Q: The target is a bacterial iron-molybdenum cofactor biosynthesis protein: MKIAIASNDGQTIAGHFGRTRGFVFYEVENGKIVHKEYRTNDFTGHARGMSGQSHDMDRHGPILFALSGCQAVISQGMGRRIYDDLQSAGIEAFIVRETDTDKAVELYIKQELQDNPDEGCEH

The starting nanobody, numbered sequentially along its chain: QWQLVESGGGLVQAGGSLRLSCTASGFEGRINVMGWYRQTAGNEREWVAFIFFKGPKFYADSVKGRFTISRDNAKNTVYLQMNSLKPEDTAVYYCAAVDPGEVGVIHWGQGTPVTVSS

Modelled complex:
């Protein structure tokens, strides 16, 4: 199974799912992490440095498109629209208090990861 | 060896319609999502619409109500019906598919030009 975690540095969990620099991708087989990779966000086709444009309003579509193969997505925060769209697409969405990406995945595998949907929503 | 083959682009007058199609082949596994991006000269690609294998559809705000995405899962083909076309819709339209085996990897077609004249 495949899990994506929003991260700006490849180690800690980002607070802004839709605006994160990248994602840490985990592959889990038989309860074990078999692959871990950090990829910087290139999902939207935006050049580095573009900001404040109408493209910011549309960023969650490209991110959702790129993450469609994941079973779960983890962040410390995300907008309500992104959270609901992930659920509609059949992707588990977790808003967590954990800061370490590896630890969050371990908790997910154990079915112990706590989702806090009211803590990350701004609308 | 995978392929994405687009067709249906061309020249059309404002207010007209075009239907784009894209057929995927050679992918190992089920393509969960397919869709369309577009690009104008000097700008980055922007998403237009995408559709999941199980049916959910998503549209950019700029095309809602004018464009309709659909797919034929048996043929691995996605369609974009573009109605009420405007000169602002002039772009190269790219088919996109998420790799079924590598999350976060997007495959692109070669693009099909669409020109909307006023």

A: Every structure and binding outcome here is computed rather than measured.

Q: Is the V103->Y variant predicted to bind the target more strongly?

A: No, it appears comparable, so V103 stays. This CDR3 valine sits against target K2, F25, G69 and C70, and its backbone hydrogen-bonds to R39. Tyrosine keeps only K2 and F25, though its larger ring may make up for the rest.

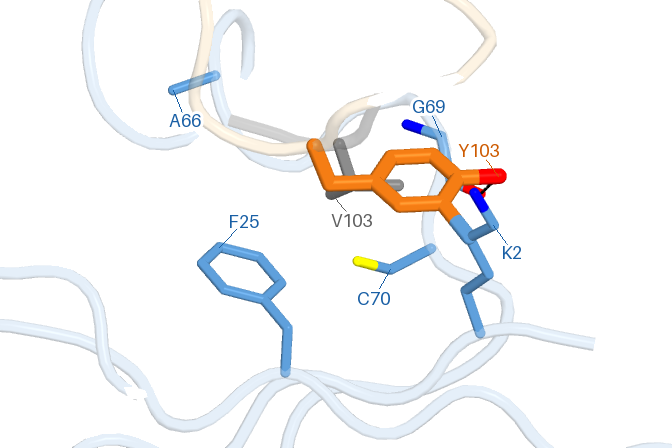
V103->Y, with the old side chain in gray, the new one in orange, and target K2, F25, A66, G69 and C70 in blue. In every panel, a dashed line is a polar contact in that particular model; the text counts only contacts that most of the models share.

Q: Does A96->F retain, exceed or fall short of the working design's binding?

A: It is predicted to fall short. The small CDR3 alanine rests against target F65, and with phenylalanine no reliable binding pose emerges. There is probably too little room for a second ring.

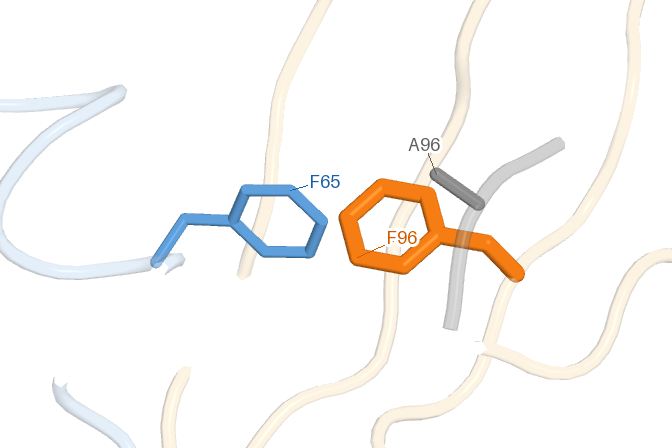
A96->F beside target F65.

Q: Does P56->T sacrifice binding strength?

A: No, predicted strength is preserved. Proline in CDR2 only grazes target S88, whereas threonine hydrogen-bonds to that residue's backbone. The bond brings no clear gain, perhaps because it replaces bonds to water, and the edit is not kept.

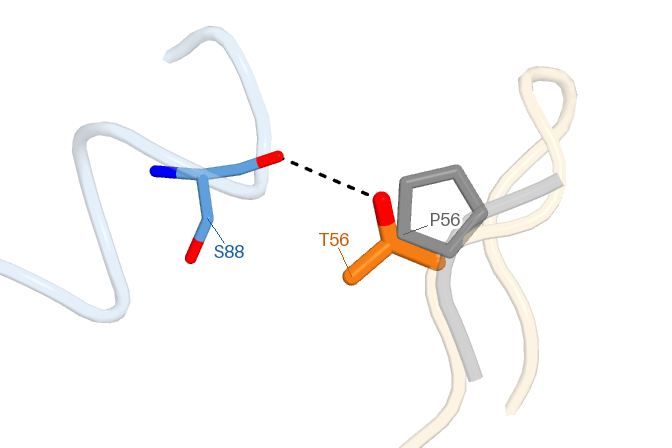
P56->T beside target S88.

Q: Is F52->W a better binder, a worse one or equivalent?

A: Equivalent, as modelled. Either ring at this CDR2 position lies against target S68 and A89, while binder F58 loses contact with target L64 in the variant. The extra bulk seems to add nothing overall, so F52 stays.

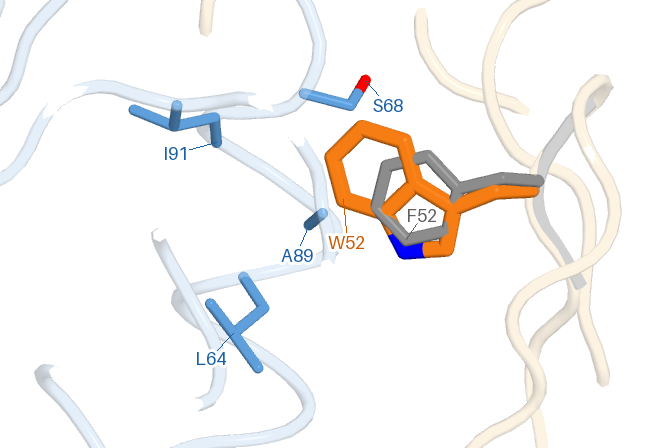
F52->W with target L64, S68, A89 and I91.

Q: What is the verdict on V33->Q + F50->I + P56->Q?

A: Detrimental, by prediction. Binder V33 in CDR1 meets target F65 and S68, binder F50 in CDR2 covers target G61, L64 and F65, and binder P56 is peripheral. The variant cannot be placed with confidence. A polar amide or the loss of a ring could spoil this hydrophobic patch, but no single edit can be blamed.

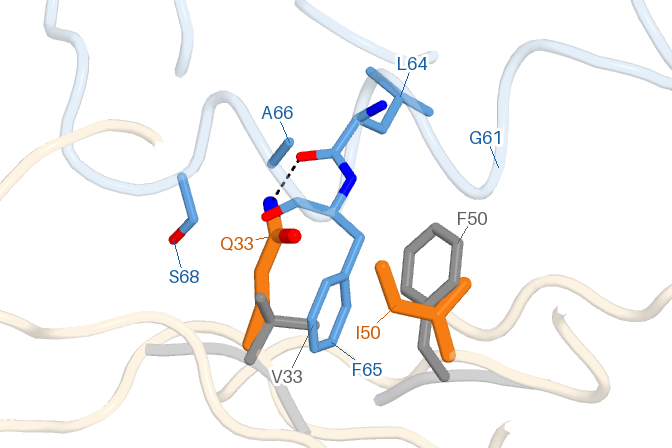
V33->Q + F50->I with target G61, L64, F65 and S68.

Q: Is G35->A + F50->Y + V103->T likely to gain or lose affinity?

A: It is expected to lose affinity, and its pose is uncertain. Binder G35 in CDR1 skims target F65, which binder F50 also contacts, so an added methyl or hydroxyl might crowd that spot. Threonine also brings polarity to where valine meets target F25. These effects cannot be separated.

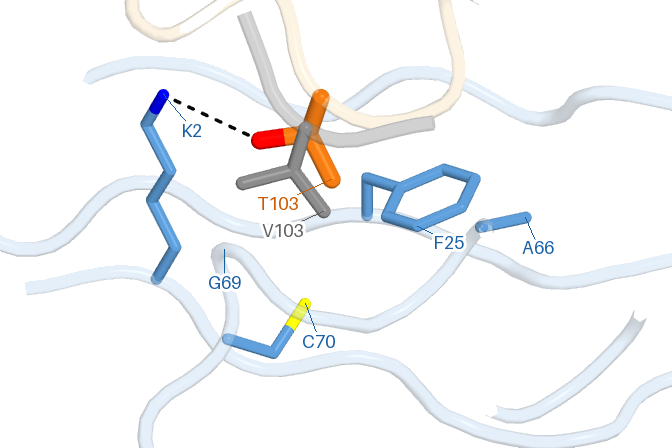
V103->T with target K2, F25, G69 and C70.

Q: Is F58->K + V103->L + V105->Y predicted to bind more strongly?

A: No, it appears to bind more weakly, with no dependable pose. Binder F58 in CDR2 lies against target L64 and D85, and a lysine might suit the aspartate but not the leucine. Both CDR3 edits add bulk, at 103 beside target F25 and at 105, which only brushes target R39. Any of them could contribute.

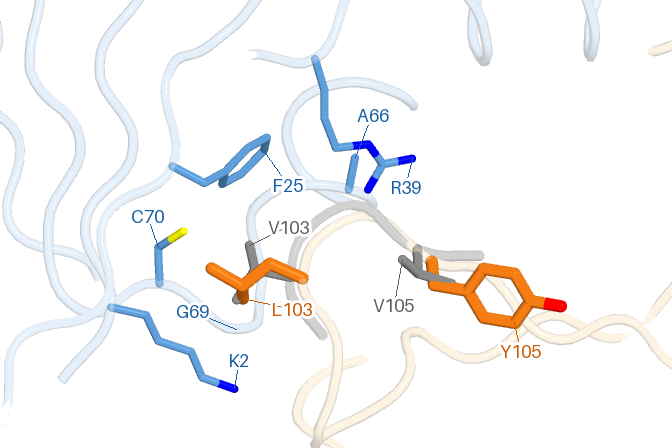
V103->L + V105->Y with target K2, F25, R39 and C70.

Q: Does G35->P + P56->A + F58->G retain, exceed or fall short of the working design's binding?

A: It falls short in the predictions, which leave its contacts unresolved. Glycine removes the ring that meets target L64 and D85, alanine may loosen CDR2 near target S88, and proline may distort the binder's backbone near target F65. Which matters most is unclear.

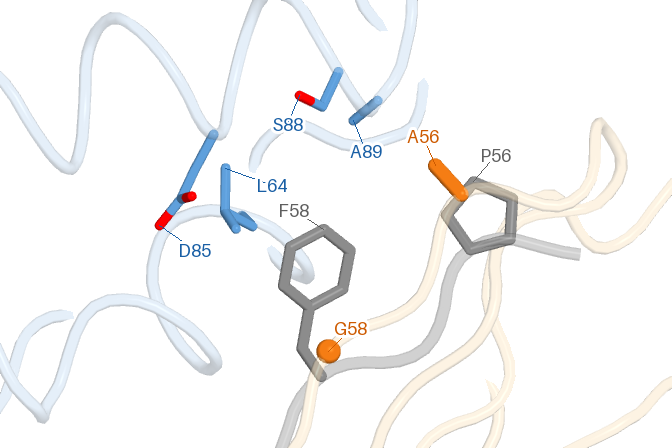
P56->A + F58->G with target L64, D85, S88 and A89.

Q: Does V33->L sacrifice binding strength?

A: Yes, predicted strength drops, so the starting sequence remains the working design. Valine fits against target F65 and S68, whereas the leucine variant finds no convincing fit. Both side chains are hydrophobic, which points to size or shape as the problem.

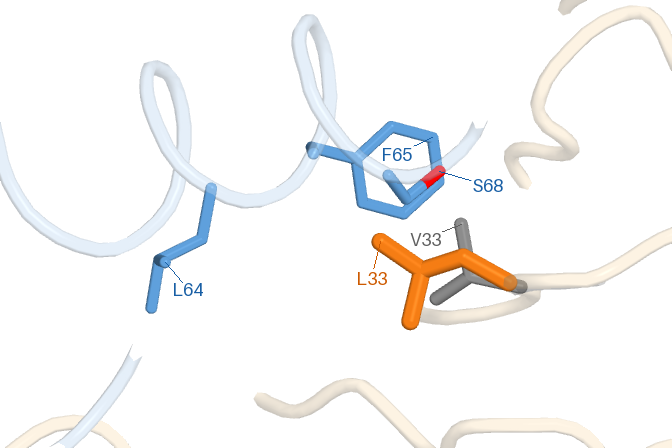
V33->L with target L64, F65 and S68.

Q: Is V33->A better, worse or equivalent?

A: It is a better binder by prediction and becomes the working design. Alanine keeps contact with target F65 and gives up S68. Binder N32 now rests against S68 instead of hydrogen-bonding to its backbone, and binder V103 picks up target L67. Together with the leucine result, this suggests a tight space where a smaller side chain seats better.

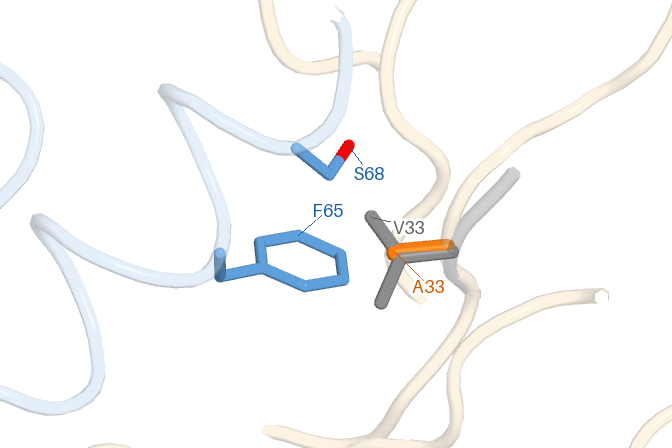
V33->A with target F65 and S68.

Q: And the verdict on F50->R + V103->G + V105->I?

A: Strongly detrimental, as computed, with no trustworthy pose. Arginine puts a charge where phenylalanine covers target G61, L64 and F65. Glycine removes the side chain that meets target K2, F25, L67 and C70. Both look costlier than the mild change at binder 105, near target R39, but that is an inference.

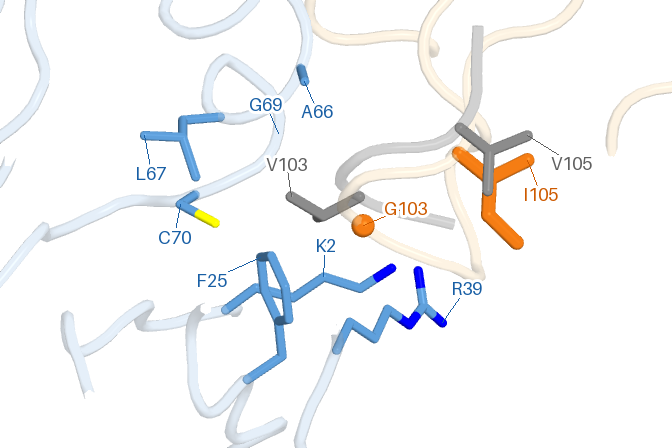
V103->G + V105->I with target K2, F25, R39, L67 and C70.

Q: Is N32->S likely to gain or lose affinity?

A: It is predicted to gain, and joins A33 in the working design. Like asparagine, this CDR1 serine rests against target S68, but it also hydrogen-bonds to S68 and to the backbone of target G69. Its short hydroxyl seems well matched to the spacing. Elsewhere, binder Y37 loses target P62, and target R81 loses both a salt bridge with binder D61 and a like-charge neighbor, binder K64.

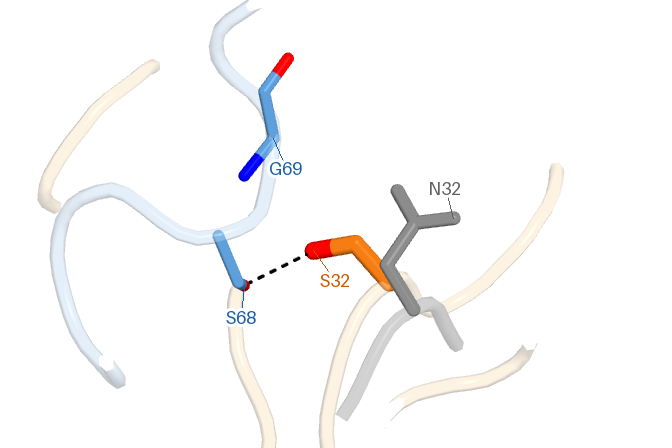
N32->S with target S68 and G69.

Q: Is V98->A + G101->D + I106->T predicted to bind more strongly?

A: No, it appears weaker. In CDR3, A98 still reaches target F65, but T106 loses isoleucine's contact with that ring. D101 gains a backbone hydrogen bond to target K2, while binder V103 loses K2 and binder S32 loses its bond to target G69. Thinner hydrophobic cover around F65 is a plausible cause, though no edit is isolated.

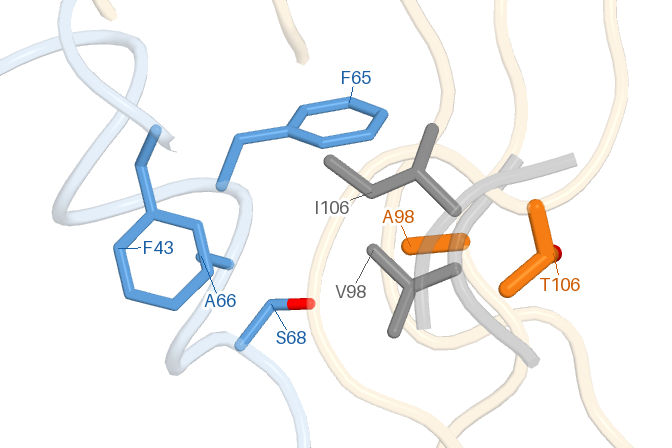
V98->A + I106->T with target F43, F65, A66 and S68.

Q: Does G101->E retain, exceed or fall short of the working design's binding?

A: It is predicted to retain it, and G101 stays. Glycine hardly reaches target K2, whereas glutamate hydrogen-bonds to it through the backbone, and binder W108 gains contact with target T44. These additions do not explain the unchanged outcome.

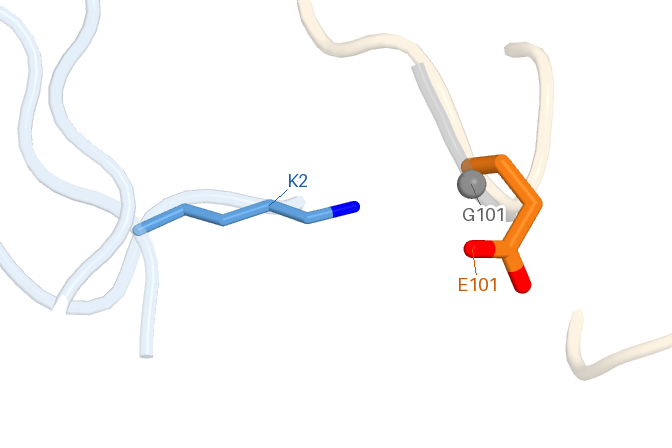
G101->E beside target K2.

Q: Does I106->V sacrifice binding strength?

A: No, modelled strength holds. Valine keeps isoleucine's contact with target F65 and adds A66, so a slightly shorter hydrophobic side chain seems to serve as well. The working design keeps I106.

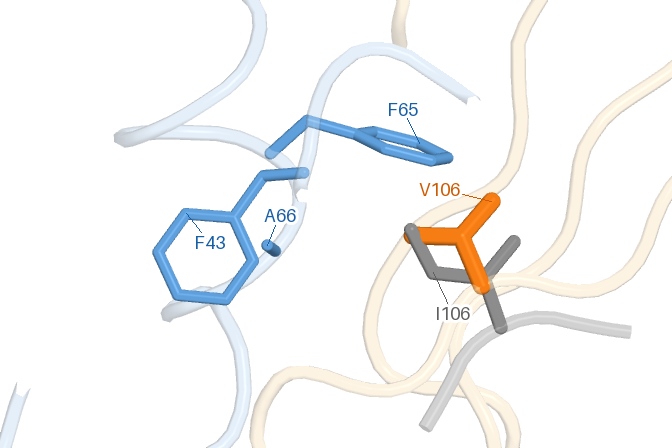
I106->V with target F43, F65 and A66.

Q: Is P56->F + F58->L + V103->P better, worse or equivalent?

A: Better, by prediction, and all three edits enter the working design. Binder P56 touches target A89 at this stage, while phenylalanine spreads across D85, S88 and A89. Leucine at 58 keeps target L64 and gives up A89, and binder F52 gains target F65. Proline at 103 keeps target K2, F25 and the backbone hydrogen bond to R39, and adds C70. Broader helix coverage and a stiffer CDR3 may both help, but the credit belongs to the combination.

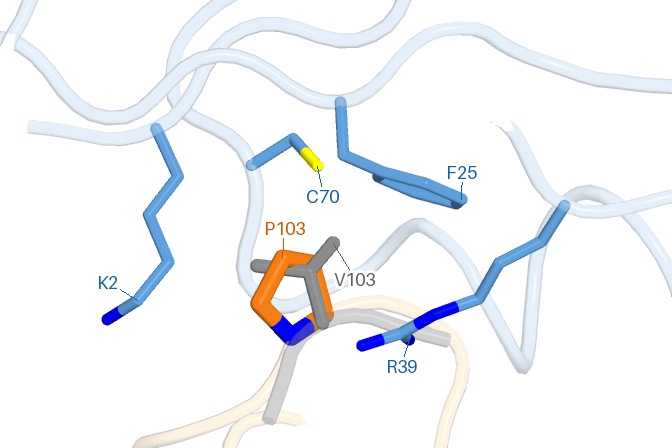
V103->P with target K2, F25, R39 and C70.

Q: On this working design, is G101->E likely to gain or lose affinity?

A: Likely neither; predicted affinity holds, and glycine stays. Both residues only graze target K2. Despite the opposite charges, no salt bridge appears, which suggests this position lies at the edge of the interface.

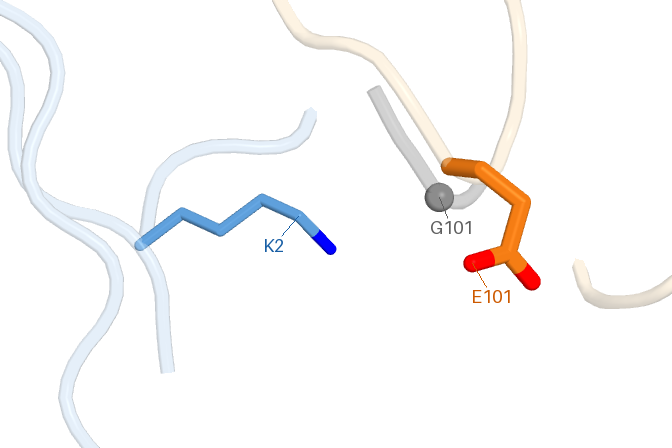
G101->E with target K2.

Q: Which design comes out best overall?

A: The one carrying N32->S + V33->A + P56->F + F58->L + V103->P. It is predicted to bind far better than the start, with moderate confidence in its modelled interface.

Its sequence: QWQLVESGGGLVQAGGSLRLSCTASGFEGRISAMGWYRQTAGNEREWVAFIFFKGFKLYADSVKGRFTISRDNAKNTVYLQMNSLKPEDTAVYYCAAVDPGEPGVIHWGQGTPVTVSS

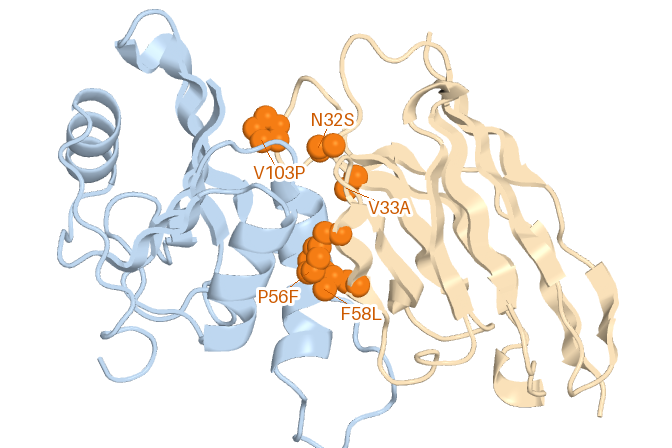
The final complex, with the target in pale blue, the binder in pale orange and the side chains that differ from the start as orange spheres.

Q: What does this target want from a binder?

A: The predictions favor a snug hydrophobic enclosure for target F65, built from small alanines at binder 33 and 96, aromatic rings at 50 and 52, and aliphatic side chains at 98 and 106. Binder framework residue W47 extends this surface over target D58, G61 and P62.

Around that core, they favor a short hydrogen-bonding serine at binder 32 for target S68 and G69. As a set, they also favor a ring at binder 56 over target D85, S88 and A89, leucine at 58 against target L64, and proline at 103 against target K2, F25 and C70. The binder backbone at 103 and 104 hydrogen-bonds to target R39 and A66, respectively.

They disfavor added bulk at binder 33 and 96. Replacing binder F50, or putting polar residues or glycine at 58, 103 or 106, looks risky, although that evidence comes only from combined edits. A larger ring at binder 52 or a glutamate at 101 offers no predicted gain.